Designing a nanobody against an MmcQ/YjbR family protein

The target is an MmcQ/YjbR family DNA-binding protein from Alphaproteobacteria, possibly just one domain of it. The site is a mostly helical surface where hydrophobic and charged side chains lie side by side.

Target sequence: MNRHLLHQICAPLPGAEVSDPWGGHDAWKVGGKMFASVGARDLGVAVKTADADFARMMIEAGDAERAPYFHASWILLRWSAPETLIRDRVVISYDLIRSKLTKKVPAGMAERAP

Starting nanobody (VHH): QVQLVESGGGLVQAGGSLRLSCAASGYTFDDYSTGWFRQAPGKEREGVAAMTGRAGYTLYADSVKGRFTISRDKGKNTVYLQMDSLKPEDTATYYCAAINPRRDPSGKWHWGQGTQVTVSS

Co-folded model of the target and the binder:
């Protein structure tokens, strides 16, 4: 069970908020849009990739699975995946979702350090 | 603005090798994703190899595993695709692509112009 890892990764991200922190489901959002999700079974984390082709590449490589109930651009990373891959992909998902907000980065959202 | 320029394509006999290069300007091959995609006539574009994340995790399509190697040279801001044991079915236009939502807030892939690889039997 590694939803605690997800909290460690996401809590410092500027503007990141979690919904359902007490339930069986964690949804991390920036600007009201989800970038990471853990289902009730706590099997892993669903994250957005750049597009369906990239998601398919990760799934065919064996490092990710189809994220059920999400668009084809999303993948599920099992908690058994390398921690550095999980950390990197969560942060990339955050940056992808943040980049698509329809207005300027809100006041109080700092640039993520490299 | 991001520009990606591929080079190193050409005509090669089956069993031969080529090294593709992708040089970037306005973009740094570091913390996000970069990769090689290909498209043959009458086929959908497919991913070939990618490098993702700060740790540089590598991914390969099953059809190229063990034959192709992706790498990067941060000092030259260049990504490479070493293609060994080439087969006629590797014939395609090869595209370099990169995404860096921090540098380009559109969050979209940037694509090079493509370089032709032709493998004769």
């Amino acid at each position: 069970m590694n939803r605690h890892l997800l909290h460690q990764i996401c809590a410092p991200l500027p503007g990141a908020e979690v919904s359902d922190p007490w339930g069986g489901h964690d949804a991390w959002k920036v600007g009201g849009k989800m970038f990471a999700s853990v289902g009730a079974r706590d099997l892993g984390v669903a994250v957005k990739t750049a597009d369906a082709d990239f998601a398919r590449m990760m799934i065919e490589a064996g490092d990710a699975e189809r994220a059920p109930y999400f668009h084809a651009s999303w993948i599920l990373l099992r908690w058994s995946a390398p921690e550095t891959l999980i950390r990197d992909r969560v942060v990339i998902s955050y940056d992808l979702i943040r980049s698509k907000l329809t207005k300027k980065v809100p006041a109080g959202m700092a640039e993520r350090a490299p | 603005q991001v520009q990606l320029v591929e080079s190193g394509g050409g005509l090669v006999q089956a069993g031969g090798s080529l090294r593709l290069s992708c040089a970037a300007s306005g973009y740094t091959f570091d913390d996000y994703s970069t990769g090689w995609f290909r498209q043959a006539p009458g086929k959908e574009r497919e991913g070939v190899a990618a490098m993702t994340g700060r740790a540089g995790y590598t991914l390969y399509a099953d059809s190229v595993k063990g034959r192709f190697t992706i790498s990067r040279d941060k000092g030259k801001n260049t990504v490479y695709l070493q293609m060994d044991s080439l087969k006629p079915e590797d014939t395609a236009t090869y595209y370099c692509a990169a995404i860096n939502p921090r540098r380009d807030p559109s969050g979209k892939w940037h694509w090079g112009q493509g370089t032709q690889v032709t493998v004769s039997s």

Every structure and binding effect described here is a computational prediction, not a measurement. Numbering is sequential along each chain, with no antibody scheme applied. A script picks edits to the nanobody, and each trial is built on and compared with the best design so far, the incumbent.

1. Ala55Tyr and Tyr57Asp change CDR2. The Ala55 backbone hydrogen-bonds to target Asp88, while Tyr57 hydrogen-bonds to target Asp63 and lies against it and Leu85. Predicted binding drops sharply, and the starting design stays. No reliable pose emerges. An aspartate beside target Asp63 could be repelled, but the two edits cannot be separated.

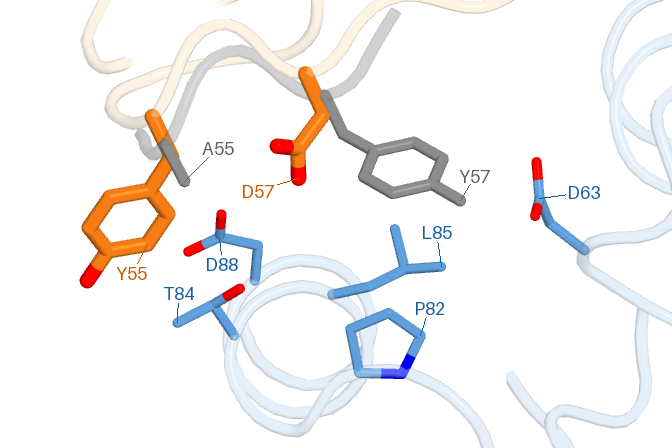
Tyr57Asp and Ala55Tyr on the earlier pose near target Asp63, Leu85 and Asp88, with old side chains gray, new ones orange and target residues blue. These views use one predicted model apiece and draw its polar contacts as dashes; the text counts only contacts that most of the models share.

2. Arg103Tyr replaces a CDR3 residue with no stable target contact. Predicted affinity comes out about even, so the incumbent stays. The tyrosine finds no partner either, which probably explains the indifference, although neighboring Arg102 loses its salt bridge to target Glu111.

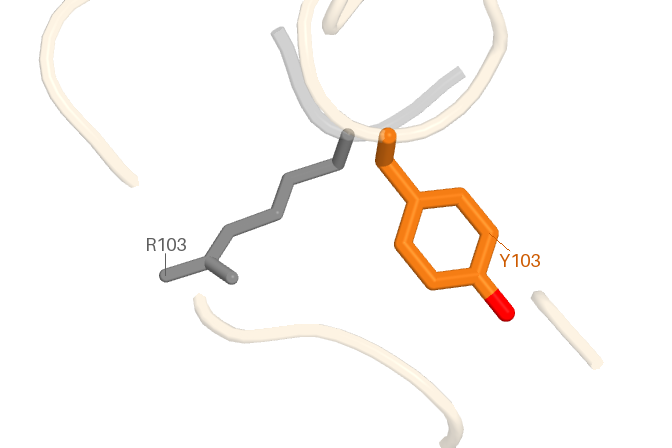
Arg103Tyr, with no target residue near enough to draw.

3. Ala55Ile comes with Pro101Val and Asp104Ser in CDR3. Ala55 has its backbone bond to target Asp88, Pro101 rests on target Asp95 and Leu96, and Asp104 has no lasting contact. This form is predicted to perform far worse and is dropped. Without a dependable pose, there are no contacts to show why.

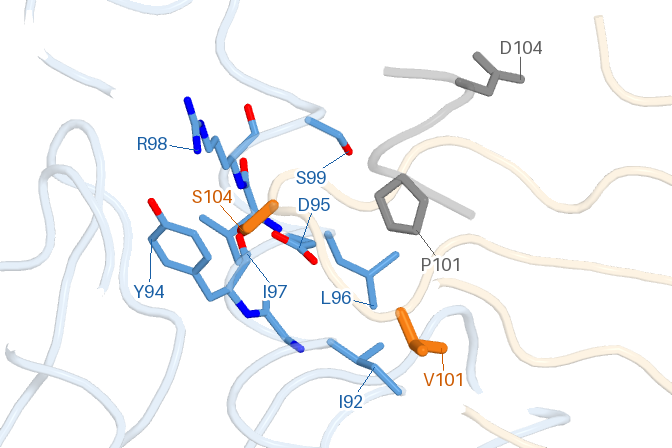
Pro101Val and Asp104Ser on the earlier pose, beside the target stretch from Ile92 to Ser99.

4. Ser33Glu in CDR1 joins Arg103Tyr and Asp104Ser. Ser33 touches target Phe54 and hydrogen-bonds to Arg89, while the other two have no settled contacts. The binder is now predicted to bind more readily, and all three edits carry forward. Glu33 keeps the Phe54 contact and forms a salt bridge with Arg89. Tyr103 meets target Ser99, and Ser104 bonds to Ser99 through its backbone and touches Lys100. The pose shifts, with binder Tyr32 leaving target Ile92 and Asp95 and framework Phe37 reaching target Met57. The new charge pair is a plausible contributor, but this trial does not isolate it.

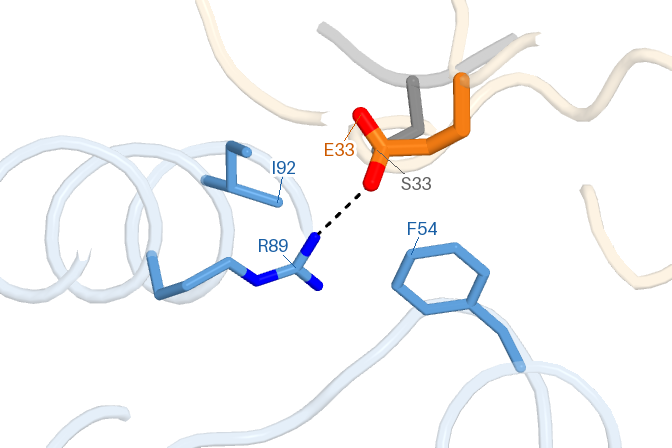
Ser33Glu with target Phe54, Arg89 and Ile92.

5. Tyr57Arg replaces a ring that now lies against target Asp63, Pro82 and Leu85 and hydrogen-bonds to Asp63. Predicted binding is essentially unmoved, and Tyr57 stays. Arginine forms a salt bridge with Asp63 and keeps Leu85, but Pro82 is lost, as is the bond from binder Thr52 to target Arg89. The gains and losses seem to cancel.

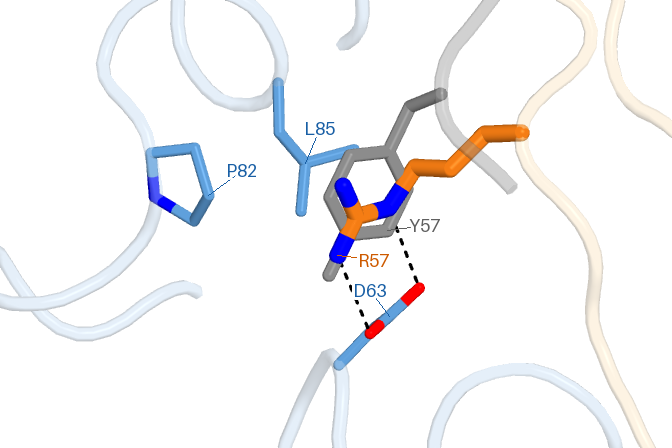
Tyr57Arg with target Asp63, Pro82 and Leu85.

6. Gly107Ser alters a CDR3 residue that only grazes target Ala50 and Asp51. Predicted affinity comes out ahead, making this the incumbent. Ser107 merely brushes target Ala50 and Leu96, so contacts do not explain the gain. Replacing a flexible glycine may steady the loop.

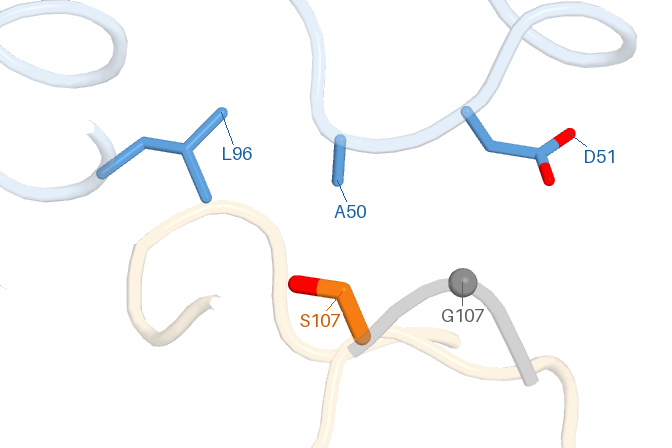
Gly107Ser near target Ala50, Asp51 and Leu96.

7. Tyr57Asn, Ser104Gly and Ser107Gln are tried together. Tyr57 holds target Asp63, Pro82 and Leu85, Ser104 holds target Ser99 and Lys100, and Ser107 makes only glancing contact. The variant performs far worse in the prediction and is set aside. Asn57 retains only Leu85, Gly104 loses its contacts, and binder Tyr103 leaves Ser99. Gln107 reaches target Leu96 and Lys100, which apparently cannot make up for loosening two loops.

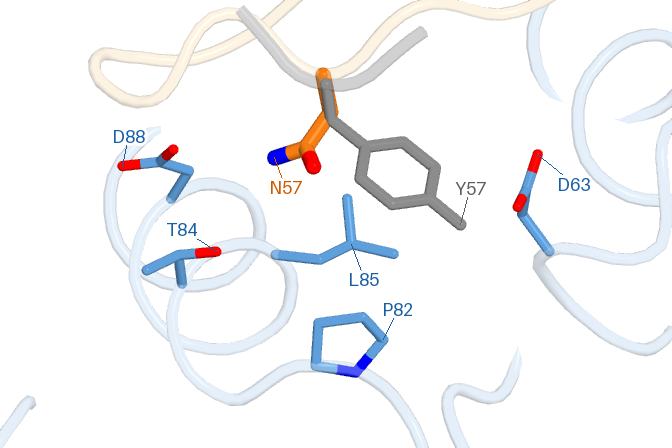
Tyr57Asn with target Asp63, Pro82, Thr84, Leu85 and Asp88.

8. Glu33Ser restores the original residue in place of the glutamate that touches target Phe54 and pairs with Arg89. The binder is expected to bind much less readily, so Glu33 stays. No trustworthy pose remains. This single edit shows that the incumbent depends on Glu33, most likely for its salt bridge.

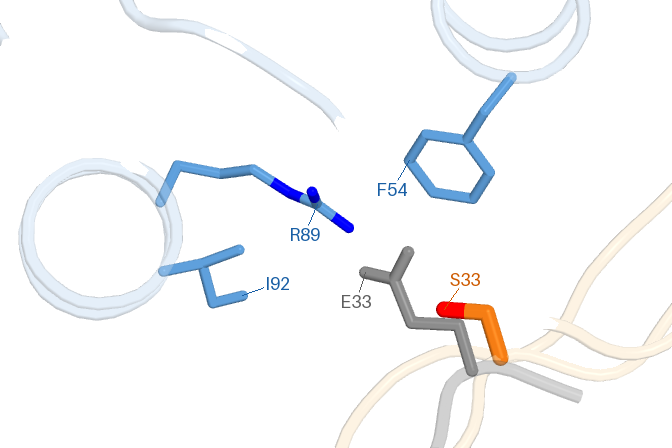
Glu33Ser with target Phe54, Arg89 and Ile92.

9. Tyr57Asn and Ser104Thr change the residues holding target Asp63, Pro82 and Leu85 on one side and Ser99 and Lys100 on the other. Predicted binding goes down, and neither edit is kept. Asn57 keeps Leu85 and hydrogen-bonds to target Thr84, but gives up Asp63 and Pro82. Thr104 preserves the serine's contacts and adds a bond to Ser99. That makes Asn57 the likelier cost, and the intact contacts at 104 may explain a milder drop than in trial 7.

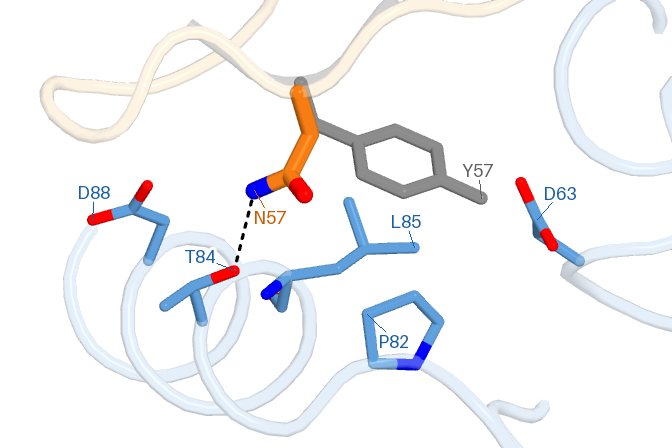
Tyr57Asn near target Asp63, Thr84 and Leu85.

10. Glu33Trp, Pro101Trp and Ser104Gln replace the binder's partners for target Phe54 and Arg89, for Ile92, and for Ser99 and Lys100, respectively. Computed affinity falls far behind, leaving the incumbent in place. No credible pose is found. Losing Glu33 could be enough, and two tryptophans may also crowd the interface.

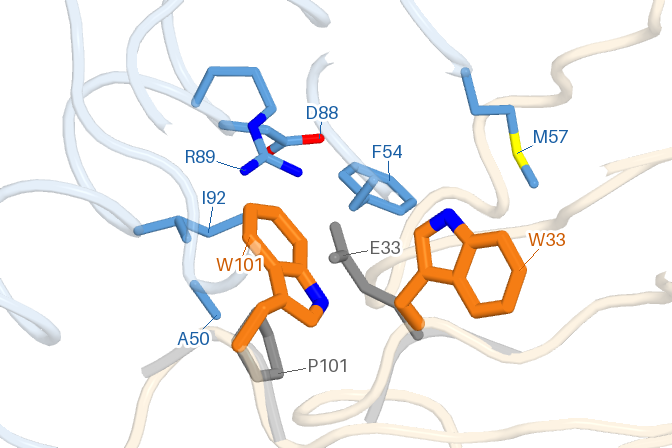
Pro101Trp and Glu33Trp on the earlier pose, near target Phe54, Arg89 and Ile92.

11. Ala55Ile is paired with Asn100Asp in CDR3. Ala55 bonds to target Asp88 through its backbone, and Asn100 skims target Ala50. This form is predicted to outperform the incumbent, and both edits are kept. Ile55 lies against target Leu85 and Asp88, while Asp100 still only skims Ala50. Binder Phe37, Ala50 and Leu59 gain contacts with target Asp53, Met57 and Ala61, respectively, though Thr52 and Arg54 of the binder each lose a hydrogen bond. Hydrophobic contact with Leu85 may help, but the credit could belong to either edit.

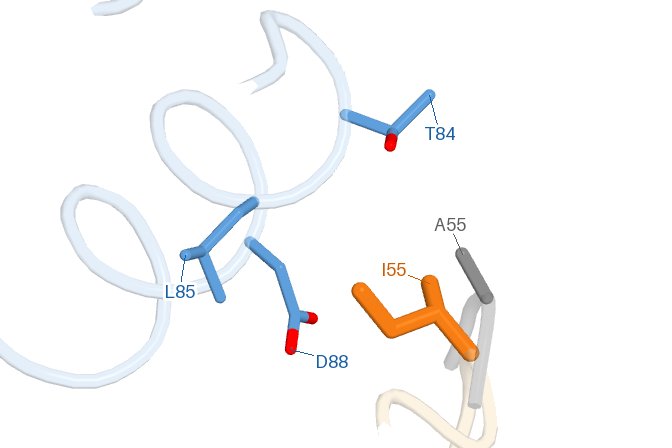
Ala55Ile with target Thr84, Leu85 and Asp88.

12. Glu33Trp, Thr52Trp and Pro101Met come next. Glu33 pairs with target Arg89, CDR2's Thr52 sits lightly by target Phe54, Asp88 and Arg89, and Pro101 grazes target Ala50, Ile92 and Leu96. The binder is predicted to bind far less readily, and the edits are discarded. It has no reliable pose, which again fits the loss of Glu33, possibly compounded by bulk.

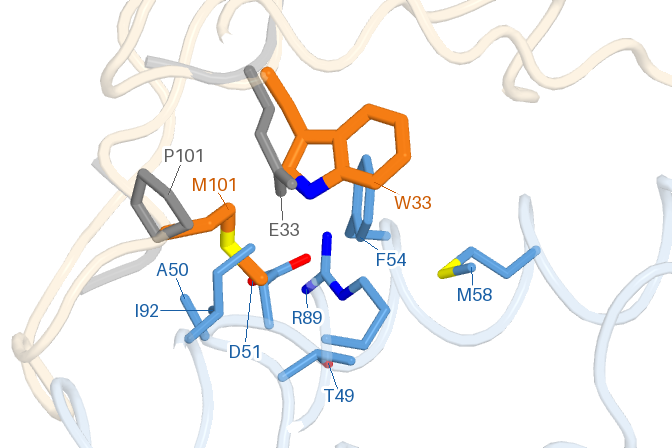
Glu33Trp and Pro101Met on the earlier pose, near target Ala50, Phe54, Arg89 and Ile92.

13. Leu59Phe enlarges a CDR2 side chain resting on target Phe54, Met58 and Ala61. Predicted binding holds level, so Leu59 remains. The ring keeps Met58 and Ala61 and trades Phe54 for Leu85. One hydrophobic contact appears to be about as good as the other.

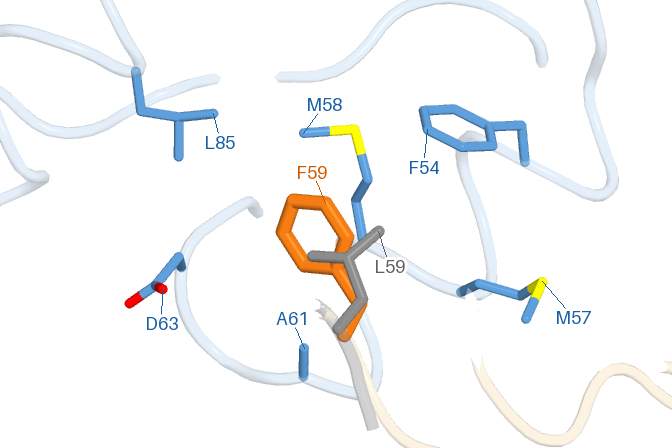
Leu59Phe among target Phe54, Met58, Ala61 and Leu85.

14. Ala50Asn, Thr52Glu and Arg54Ser all fall in CDR2. Binder Ala50 sits against target Met57, Thr52 lightly touches target Phe54, Asp88 and Arg89, and Arg54 grazes Asp88. Modelled affinity ends up far behind, and the incumbent stands. No pose is dependable. A polar amide by Met57 could be unfavorable, as could adding an acid and removing a base near Asp88, but neither is tested alone.

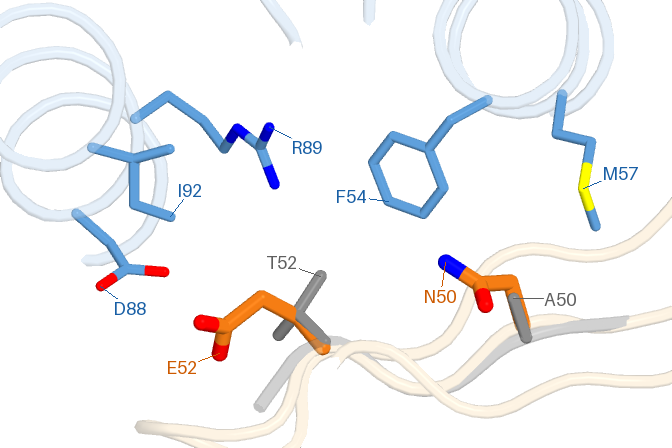
Thr52Glu and Ala50Asn on the earlier pose, near target Phe54, Met57, Asp88 and Arg89.

15. Asp100Thr changes a residue that hardly touches target Ala50. The variant is predicted to perform far worse, so Asp100 stays. Threonine makes the same faint contact. Elsewhere, binder Phe37 loses target Asp53 and Ser104 loses target Lys100, while Pro101 gains target Ile92. These changes hardly explain so large a drop, and the aspartate may instead matter for the shape of CDR3 or its charge.

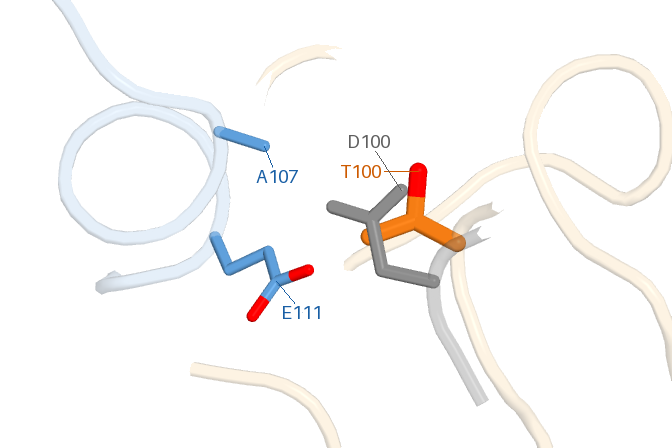
Asp100Thr with target Ala107 and Glu111.

16. Glu33Met, Arg54Asn and Ser107Val replace the partner of target Arg89 and two residues in light contact, Arg54 with target Asp88 and Ser107 with target Ala50 and Leu96. The binder is expected to bind much less readily, and nothing carries forward. No convincing pose forms. Methionine has roughly the reach of glutamate without its charge, so this fits a need for the salt bridge, though the other edits may contribute.

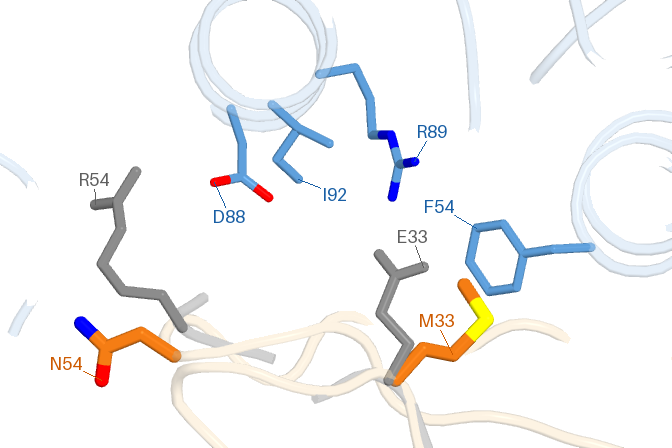
Glu33Met and Arg54Asn on the earlier pose, near target Phe54, Asp88, Arg89 and Ile92.

17. Asp31Lys, Ile55Phe and Arg102Gln span all three CDRs. Asp31 has no stable contact, Ile55 rests on target Leu85 and Asp88, and Arg102 forms salt bridges with target Asp88 and Asp95 while touching Ile92. Predicted binding falls steeply, and the incumbent is retained. Lys31 lands near the like charge of target Arg112, Phe55 trades Leu85 for Thr84, and Gln102 holds nothing. Binder Tyr103 and Ser104 also lose contacts with target Ser99. Several hydrogen bonds return in CDR1 and CDR2, but they seem not to offset the repulsion and the lost salt bridges.

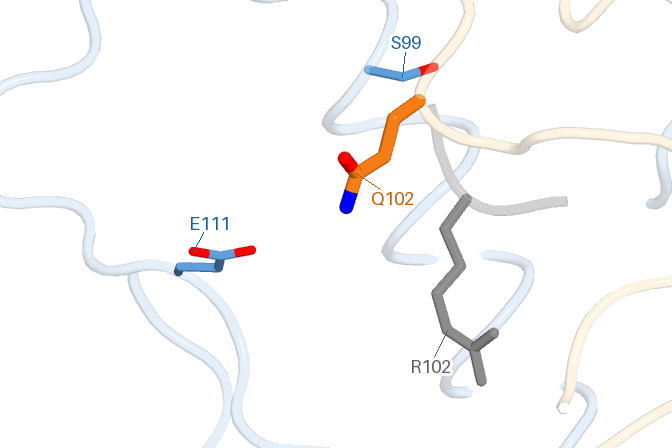
Arg102Gln with the old binder laid onto the new pose, near target Ser99 and Glu111.

18. Pro101Val replaces a proline in loose contact with target Ala50, Ile92 and Leu96. Predicted affinity comes out ahead, and the edit is kept. Val101 settles against Ile92, although binder Arg102 loses its bridge to target Asp88, and binder Phe37 and Ala50 lose target Asp53 and Met57. A small branched side chain probably fits Ile92 better, and removing proline may let the backbone adjust.

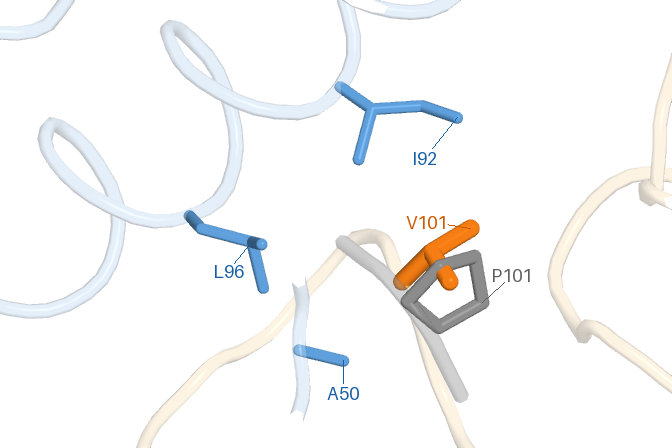
Pro101Val with target Ala50, Ile92 and Leu96.

The best design overall is the one from trial 18. It carries Ser33Glu, Ala55Ile, Asn100Asp, Pro101Val, Arg103Tyr, Asp104Ser and Gly107Ser, has a confidently modelled interface, and is predicted to bind far better than the start.

Final sequence: QVQLVESGGGLVQAGGSLRLSCAASGYTFDDYETGWFRQAPGKEREGVAAMTGRIGYTLYADSVKGRFTISRDKGKNTVYLQMDSLKPEDTATYYCAAIDVRYSPSSKWHWGQGTQVTVSS

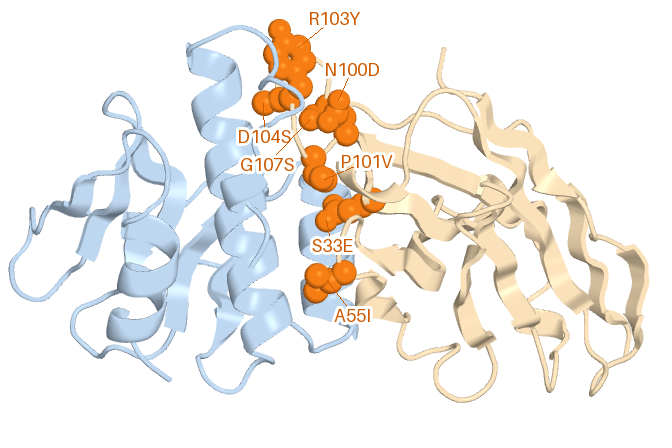
The final complex, with the target pale blue, the binder pale orange and side chains that differ from the start as orange spheres.

Three of those edits, Ala55Ile, Pro101Val and Asp104Ser, make up the set that fares so poorly in trial 3. Their value evidently depends on the rest of the binder, perhaps on having Glu33 in place.

So what does this target want? The predictions favor complementary charges, above all binder Glu33 against target Arg89. In the final model, binder Arg54 and Arg102 also pair with target Asp88 and Asp95. Position 57 suits a long side chain that can bond to target Asp63 while covering Leu85, with tyrosine and arginine about equal.

Around those pairs, the predictions favor moderate hydrophobic side chains: Ile55 on target Leu85, Val101 on Ile92, and leucine or phenylalanine at 59 on Met58. Binder Phe37 covers target Met57, while Ile99 and Trp109 meet target Ala50, Asp51 and Phe54. In CDR3, Tyr103 and Ser104 hold the edge at target Ser99 and Lys100, and Asp100 and Ser107 are preferred despite having little direct contact.

The clearest things to avoid are removing Glu33 and putting threonine at 100. On weaker evidence from combined edits, the predictions also disfavor short polar residues at 57, glycine at 104, tryptophans near target Arg89 and Ile92, losing Arg102, and adding positive charge beside target Arg112.